# A helical minibinder against a Flavobacterium DUF4468 protein

The starting design was a 69-residue minibinder that laid its first two helices across the strands of its target, a DUF4468 domain-containing protein from Flavobacterium.

Target: MKKLLLLLLFPLLGFGQHNFSIIKNNLVWEKVFPGTVMPEEMMKQIKLTGKCQFADFNYNVVDFCINYTSDDLKNFGYRVSPYFLSEGGQCTGMVEFKEGRYKVTIFKLDYYDPDDIMLVLPVNGEILKDGQVRDRDAYERALSYFDQYFTYLFEKIVARDGW

Starting binder: DEEQKEIVEEYLKRRVKLLVEEFDGSPEELIEVILKIVKRYKKMEGGDFSPEFIDELIKEALELFEEKN

Co-folded model of the target and the binder:
Amino acid sequence: MKKLLLLLLFPLLGFGQHNFSIIKNNLVWEKVFPGTVMPEEMMKQIKLTGKCQFADFNYNVVDFCINYTSDDLKNFGYRVSPYFLSEGGQCTGMVEFKEGRYKVTIFKLDYYDPDDIMLVLPVNGEILKDGQVRDRDAYERALSYFDQYFTYLFEKIVARDGW
Amino acid sequence: DEEQKEIVEEYLKRRVKLLVEEFDGSPEELIEVILKIVKRYKKMEGGDFSPEFIDELIKEALELFEEKN
């Protein structure tokens, strides 16, 4: 009785916590955040991260490309595995705004090849095979590192708007 | 890679639909803003979009805009 209950809890906790979906064989991260933030202010806060390659907006959508480092991921448990993240990378996405909330979508996630940092490669090629996450703990952990980092990054923007 | 290009194109289509929902200018101004967004996505993606894709993107956006107005 007690053993069966514990088994039911563990699988559910392991799979649903990184906000990634696989769409057309691509990793897409998407999360809705509570808060009222103007597009201009969101753009400014993204630029203030010091990680922004690009941010701009038209009307009610901000488009962005930001870098991440291995140090950003280490704050959430990355050490050396998976190795392809050891030189960080970049991500591309958008922020949509509605009353009382904003939604962040990251639809292009790349890494800098540790063996040639001039090469920008898709994270999909390392983590996915045949439209599924490869069966290795390191890859699910990597998705968790990204999820926690992106959540922290975009949640922090609303906190900065405090008095 | 071709699969990543495909997802970028899908999100560019979504991005343009979001623009049309809020846009309050002329059709000519809408085309100008779409082309600015396409240039932005070319820079962020590090690639190019076919002329056929851009033409279809604009056509679909103008159809949605006309239906709204």

On helix 1, Ile7 and Tyr11 covered a largely hydrophobic target patch, while Arg14 and Arg15 reached acidic side chains. Helix 2 added Arg40 and Tyr41 around target Asp63. All structures and binding changes described here were computed predictions, not laboratory measurements. Each design was built on the best so far, called the reference, and compared with it.

## 1. Q4E, Y11M and I54L

Gln4 touched target Lys108 and hydrogen-bonded to Asp110, Tyr11 covered target Val28, Met94, Thr105 and Phe107, and Ile54 on helix 3 made no lasting contact. With these substitutions in place, predicted affinity was lower.

Glu4 paired with target Lys108 but sat near the like-charged Asp110, and Met11 covered less surface. Leu54 stayed off the interface. No single substitution could be blamed.

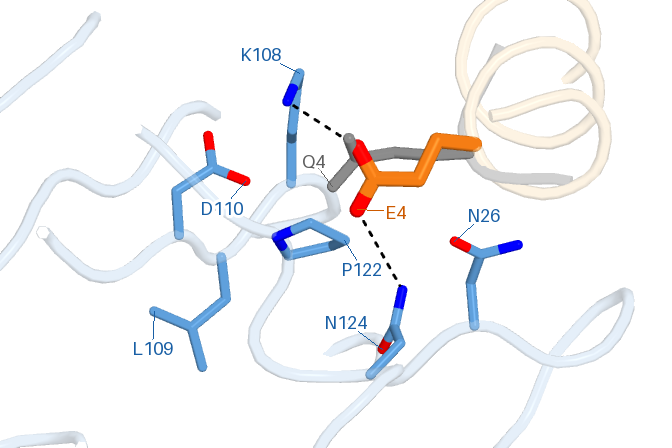
Q4E near target Lys108, Asp110 and Pro122, with the old side chain gray, the new one orange and target residues blue. Here and below, any dashes link polar atoms that lie close in one sampled model; only those that persist from model to model count as bonds in the text.

## 2. E3S and Y11M

Glu3, in the opening loop, hydrogen-bonded to target Asn25 and Asn26, and Tyr11 lay on the hydrophobic patch. The pair made the binder more potent in the prediction, and this design became the reference.

Ser3 kept the backbone bond to target Asn26, Met11 rested on target Met94 and Phe107, and Arg14 gained a hydrogen bond to target Thr105. Flexible methionine may have left Arg14 room, although that bond had also appeared in the weaker design 1.

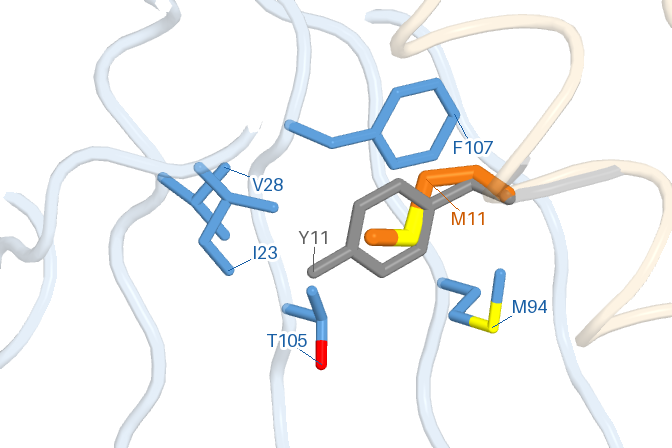
Y11M against target Val28, Met94, Thr105 and Phe107.

## 3. S3A and R14Q

Ser3 held target Asn26 through its backbone, while Arg14 formed salt bridges with target Glu30 and Glu96. The modelled complex seemed far more loosely bound.

Ala3 lay against target Asn25, and Gln14 found no steady partner. A shorter, neutral side chain cannot replace those salt bridges, which probably explained much of the loss.

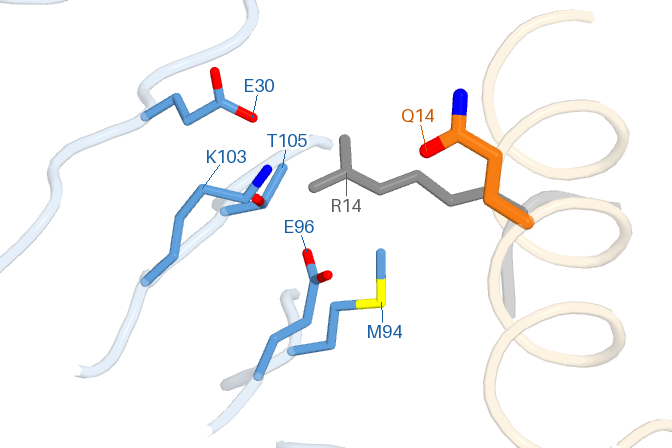
R14Q near target Glu30, Glu96 and Thr105.

## 4. Q4E, L19A and E45T

Gln4 met target Lys108, Asp110 and Pro122, Leu19 touched target Tyr59, and Glu45 on helix 2 lay against target Thr92 and Lys108. The binder's predicted hold tightened, and all three substitutions were carried forward.

Glu4 formed a salt bridge with target Lys108, Ala19 still reached target Tyr59, and Thr45 met target Phe107 and Lys108. The charge pair or the new packing may have helped, but Q4E had also been in design 1, so credit remained uncertain.

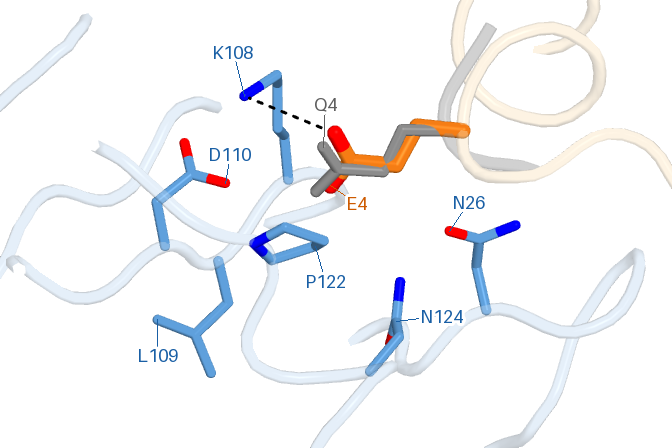
Q4E beside target Lys108, Asp110 and Pro122.

## 5. I7L, R14K and A61G

Ile7 sat on target Ile23, Asn26 and Val28, Arg14 bridged the target glutamates, and Ala61 on helix 3 lay off the interface. Once these were substituted, computed affinity was about unchanged, and the reference stayed.

Leu7 additionally reached target Phe107. Lys14 kept the bridge to target Glu96 but lost Glu30 and Thr105, suggesting that a positive charge supplied much of what this position needed.

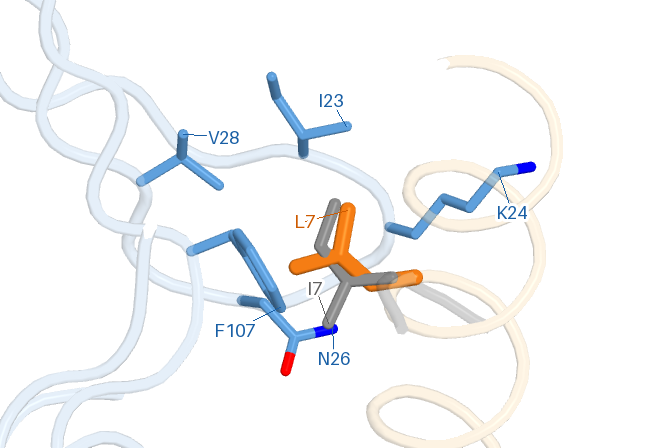
I7L among target Ile23, Asn26, Val28 and Phe107.

## 6. E4D and L18Y

Glu4 touched target Lys108 and Pro122, and Leu18, further along helix 1, lay on target Val61 and Glu96. The substitutions were predicted to leave the binder less potent.

The shorter Asp4 kept its salt bridge but lost target Pro122, while Tyr18 retained leucine's partners. Either the lost packing or the bulkier ring could have been responsible.

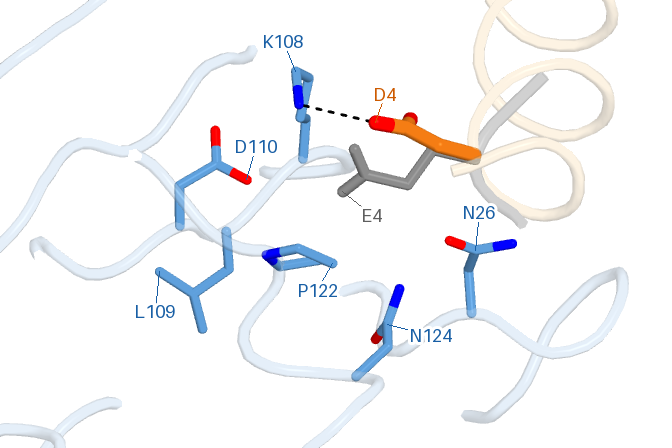
E4D beside target Lys108, Asp110 and Pro122.

## 7. R14S and R40H

Arg14 paired with the target glutamates, while Arg40 lay on target Phe54 and bridged Asp56 and Asp63. With both replaced, the predicted complex looked much looser.

Ser14 had no stable contact. His40 kept target Phe54 and hydrogen-bonded to Asp56 but made no salt bridge, and binder Tyr41 lost target Asp63. Withdrawing positive charge from both acidic sites was the likely cause.

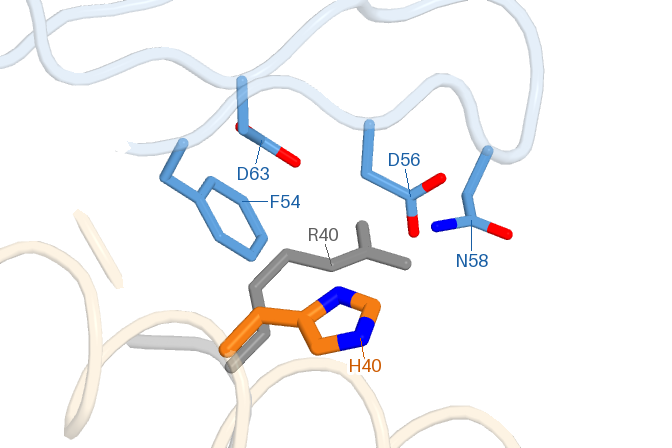
R40H near target Phe54, Asp56, Asn58 and Asp63.

## 8. I7L and K17E

Ile7 lay against target Ile23, Asn26 and Val28, whereas Lys17 on helix 1 had no regular target partner. The computed hold was essentially unchanged, and neither substitution was kept.

Leu7 again reached target Phe107, Met11 lost target Met94, and Glu17 stayed clear. The charge reversal was presumably tolerated because it fell outside the interface.

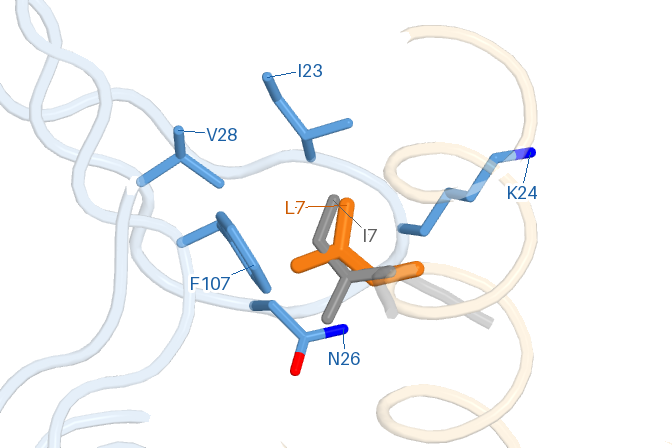
I7L beside target Ile23, Val28 and Phe107.

## 9. Y41F and M44F

On helix 2, Tyr41 hydrogen-bonded to target Asp63 and touched Phe107, and Met44 met target Phe54, Asp63 and Thr92. With both phenylalanines in the sequence, expected affinity was far lower.

Lacking the hydroxyl, Phe41 kept only target Phe107. Phe44 retained methionine's partners, but binder Arg15 and Arg40 lost hydrogen bonds to target Asn58. The missing hydroxyl, the rigid ring at 44, or both may have disturbed this polar network.

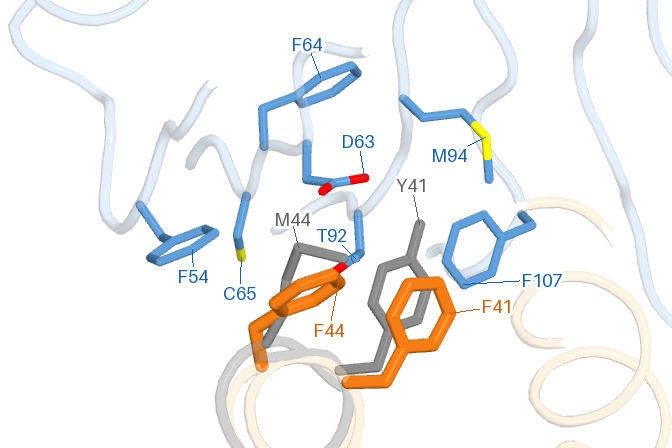
Y41F and M44F near target Phe54, Asp63, Thr92 and Phe107.

## 10. E10R, R14M and A19K

Along helix 1, Glu10 touched target Lys24, Arg14 bridged the target glutamates, and Ala19 met target Tyr59. These substitutions rendered the binder far less potent in the prediction.

It could not be placed reliably, so no contacts explained the result. Plausibly, Met14 forfeited the salt bridges and Arg10 repelled target Lys24.

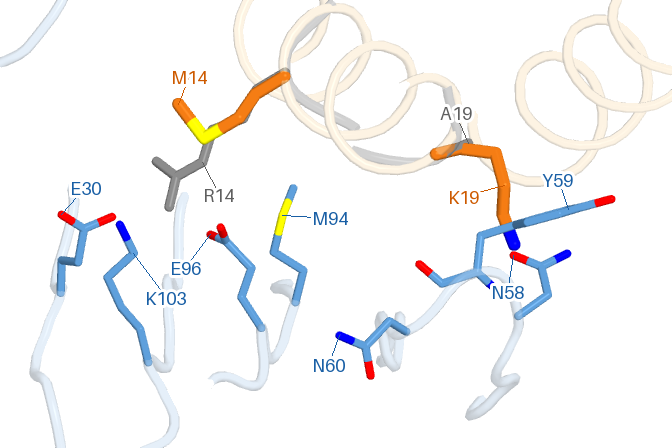
R14M and A19K laid onto the earlier design's pose, near target Glu30, Tyr59 and Glu96.

## 11. E10W, R14Y and R15Y

Glu10 lay on target Lys24, Arg14 paired with target Glu30 and Glu96, and Arg15 bridged to target Asp63 while hydrogen-bonding to Asn58. The modelled complex appeared much more loosely bound.

Trp10 added target Ile23. Tyr14 and Tyr15 hydrogen-bonded to target Glu96 and Asp63 respectively, but neutral hydroxyls were apparently poor replacements for charge pairs.

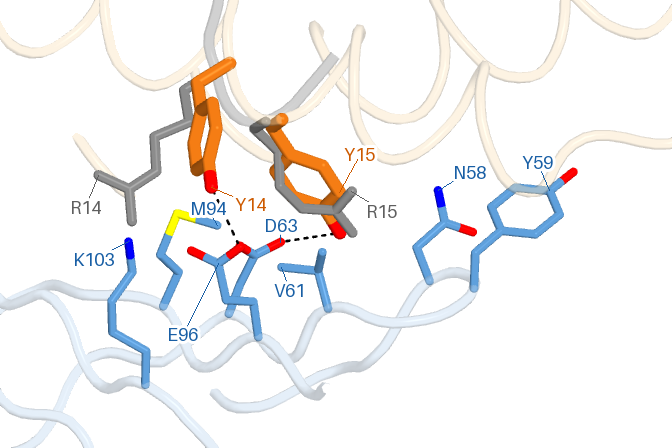
R14Y and R15Y facing target Asn58, Asp63, Met94 and Glu96.

## 12. E10M and G47I

Glu10 rested on target Lys24, and Gly47 sat in a loop without steady target contact. The predicted hold stayed about the same, so the reference stood.

Met10 added target Ile23, Ile47 found no partner, and target Phe107 gained binder Val8 while losing binder Thr45. These packing changes may have been minor or offset each other.

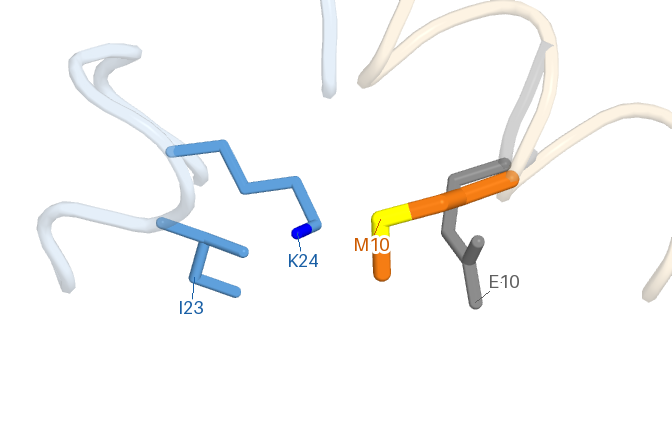
E10M beside target Ile23 and Lys24.

## 13. M11W and R15G

Met11 covered target Met94 and Phe107, and Arg15 engaged target Asn58, Val61 and Asp63. Once both were replaced, predicted affinity fell.

Trp11 added target Thr105, while binder Arg14 lost target Thr105 and Glu30, perhaps through crowding. Gly15 only grazed target Met94. Losing the arginine's bonds probably hurt, and glycine may also have weakened the helix.

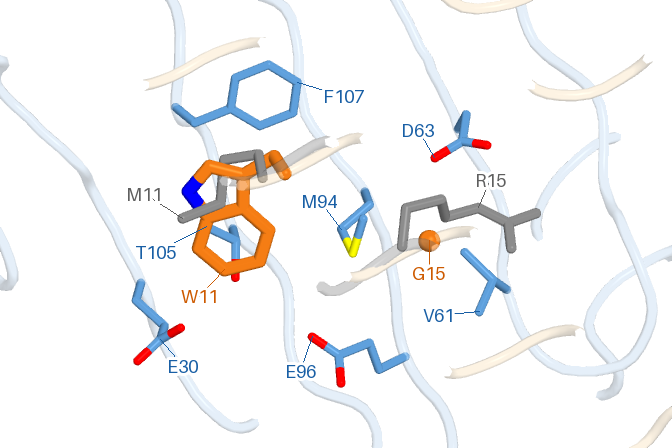
M11W and R15G near target Asp63, Met94, Thr105 and Phe107.

## 14. E4V and R15Y

Glu4 formed a salt bridge with target Lys108, as Arg15 did with target Asp63. The resulting binder was computed to be far less potent.

Val4 merely touched target Lys108, and Tyr15 lay on target Val61, Asp63 and Met94. Binder Arg40 and Tyr41 also lost packing against that aspartate. Nonpolar contact seemingly could not make up for the salt bridges.

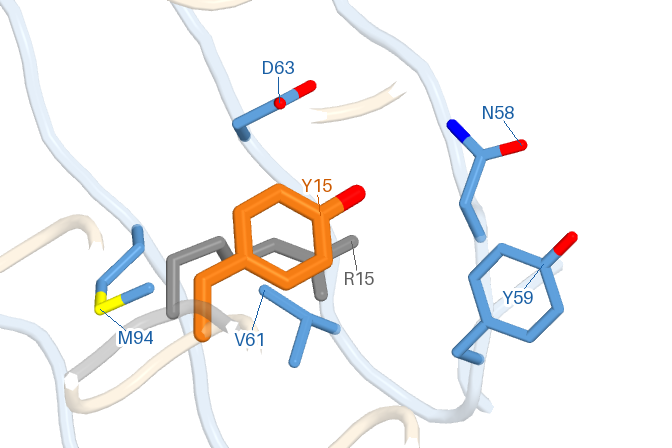
R15Y near target Asn58, Val61, Asp63 and Met94.

## 15. I7L, R14K and K39E

Ile7 touched target Ile23, Asn26 and Val28, Arg14 held the target glutamates, and Lys39 on helix 2 had no lasting contact. The modelled complex seemed about as tightly bound, and the reference was retained.

As in design 5, Leu7 reached target Phe107 and Lys14 paired with target Glu96, again suggesting that charge mattered most at 14. Glu39 stayed off the interface.

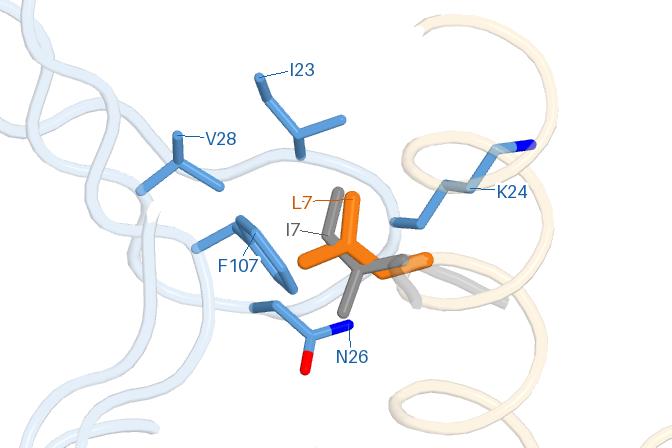
I7L near target Ile23, Asn26, Val28 and Phe107.

## 16. I7F, E10Y and M44R

Ile7 lay by target Ile23 and Val28, Glu10 by target Lys24, and Met44 on target Phe54, Asp63 and Thr92. With these substitutions, the predicted hold loosened.

Both rings widened their contacts, and Arg44 bridged to target Asp56 while leaving Asp63 and Thr92. However, Ser3 lost its bond to target Asn26 and Glu4 its bridge to target Lys108. The added bulk may have displaced the start of helix 1.

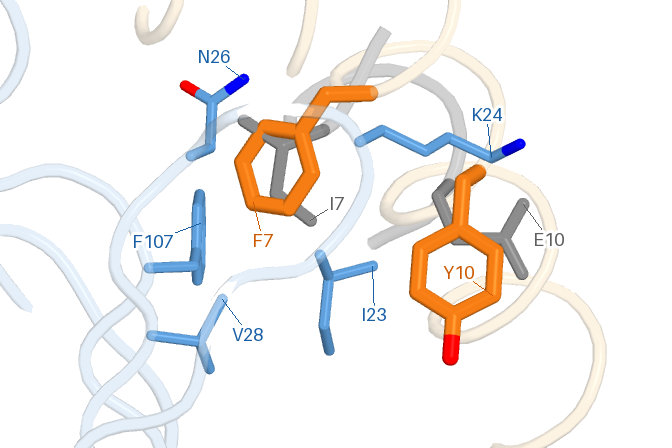
I7F and E10Y against target Ile23, Lys24, Val28 and Phe107.

## The best design and what the target wants

Design 4 was the best overall. It carried E3S, Q4E, Y11M, L19A and E45T, had a confidently modelled interface, and was predicted to bind far better than the start.

Final binder: DESEKEIVEEMLKRRVKLAVEEFDGSPEELIEVILKIVKRYKKMTGGDFSPEFIDELIKEALELFEEKN

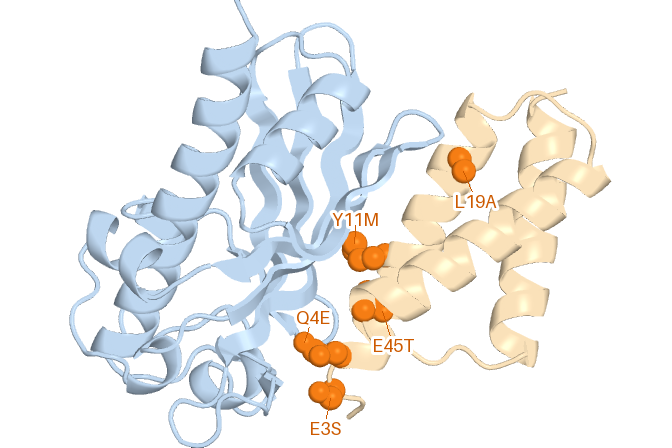
The final complex, with the target pale blue, the binder pale orange and side chains that differ from the start as orange spheres.

The predictions favored positive charge facing the target's acidic strand residues: arginine or lysine at binder position 14 for target Glu96, Arg15 for target Asp63, and Arg40 for target Asp56 and Asp63. Binder Tyr41, with its hydroxyl, and the flexible Met44 appeared to support that network.

Around it, they favored moderately sized hydrophobic side chains, with isoleucine or leucine at 7, methionine at 11 and leucine at 18. The gains came with smaller residues at 3, 11, 19 and 45 and a glutamate at 4 facing target Lys108, though no substitution was tested alone. The predictions argued against neutralizing the interface arginines or adding aromatic bulk at the interface, since every design that did either fared worse, even when it made new contacts.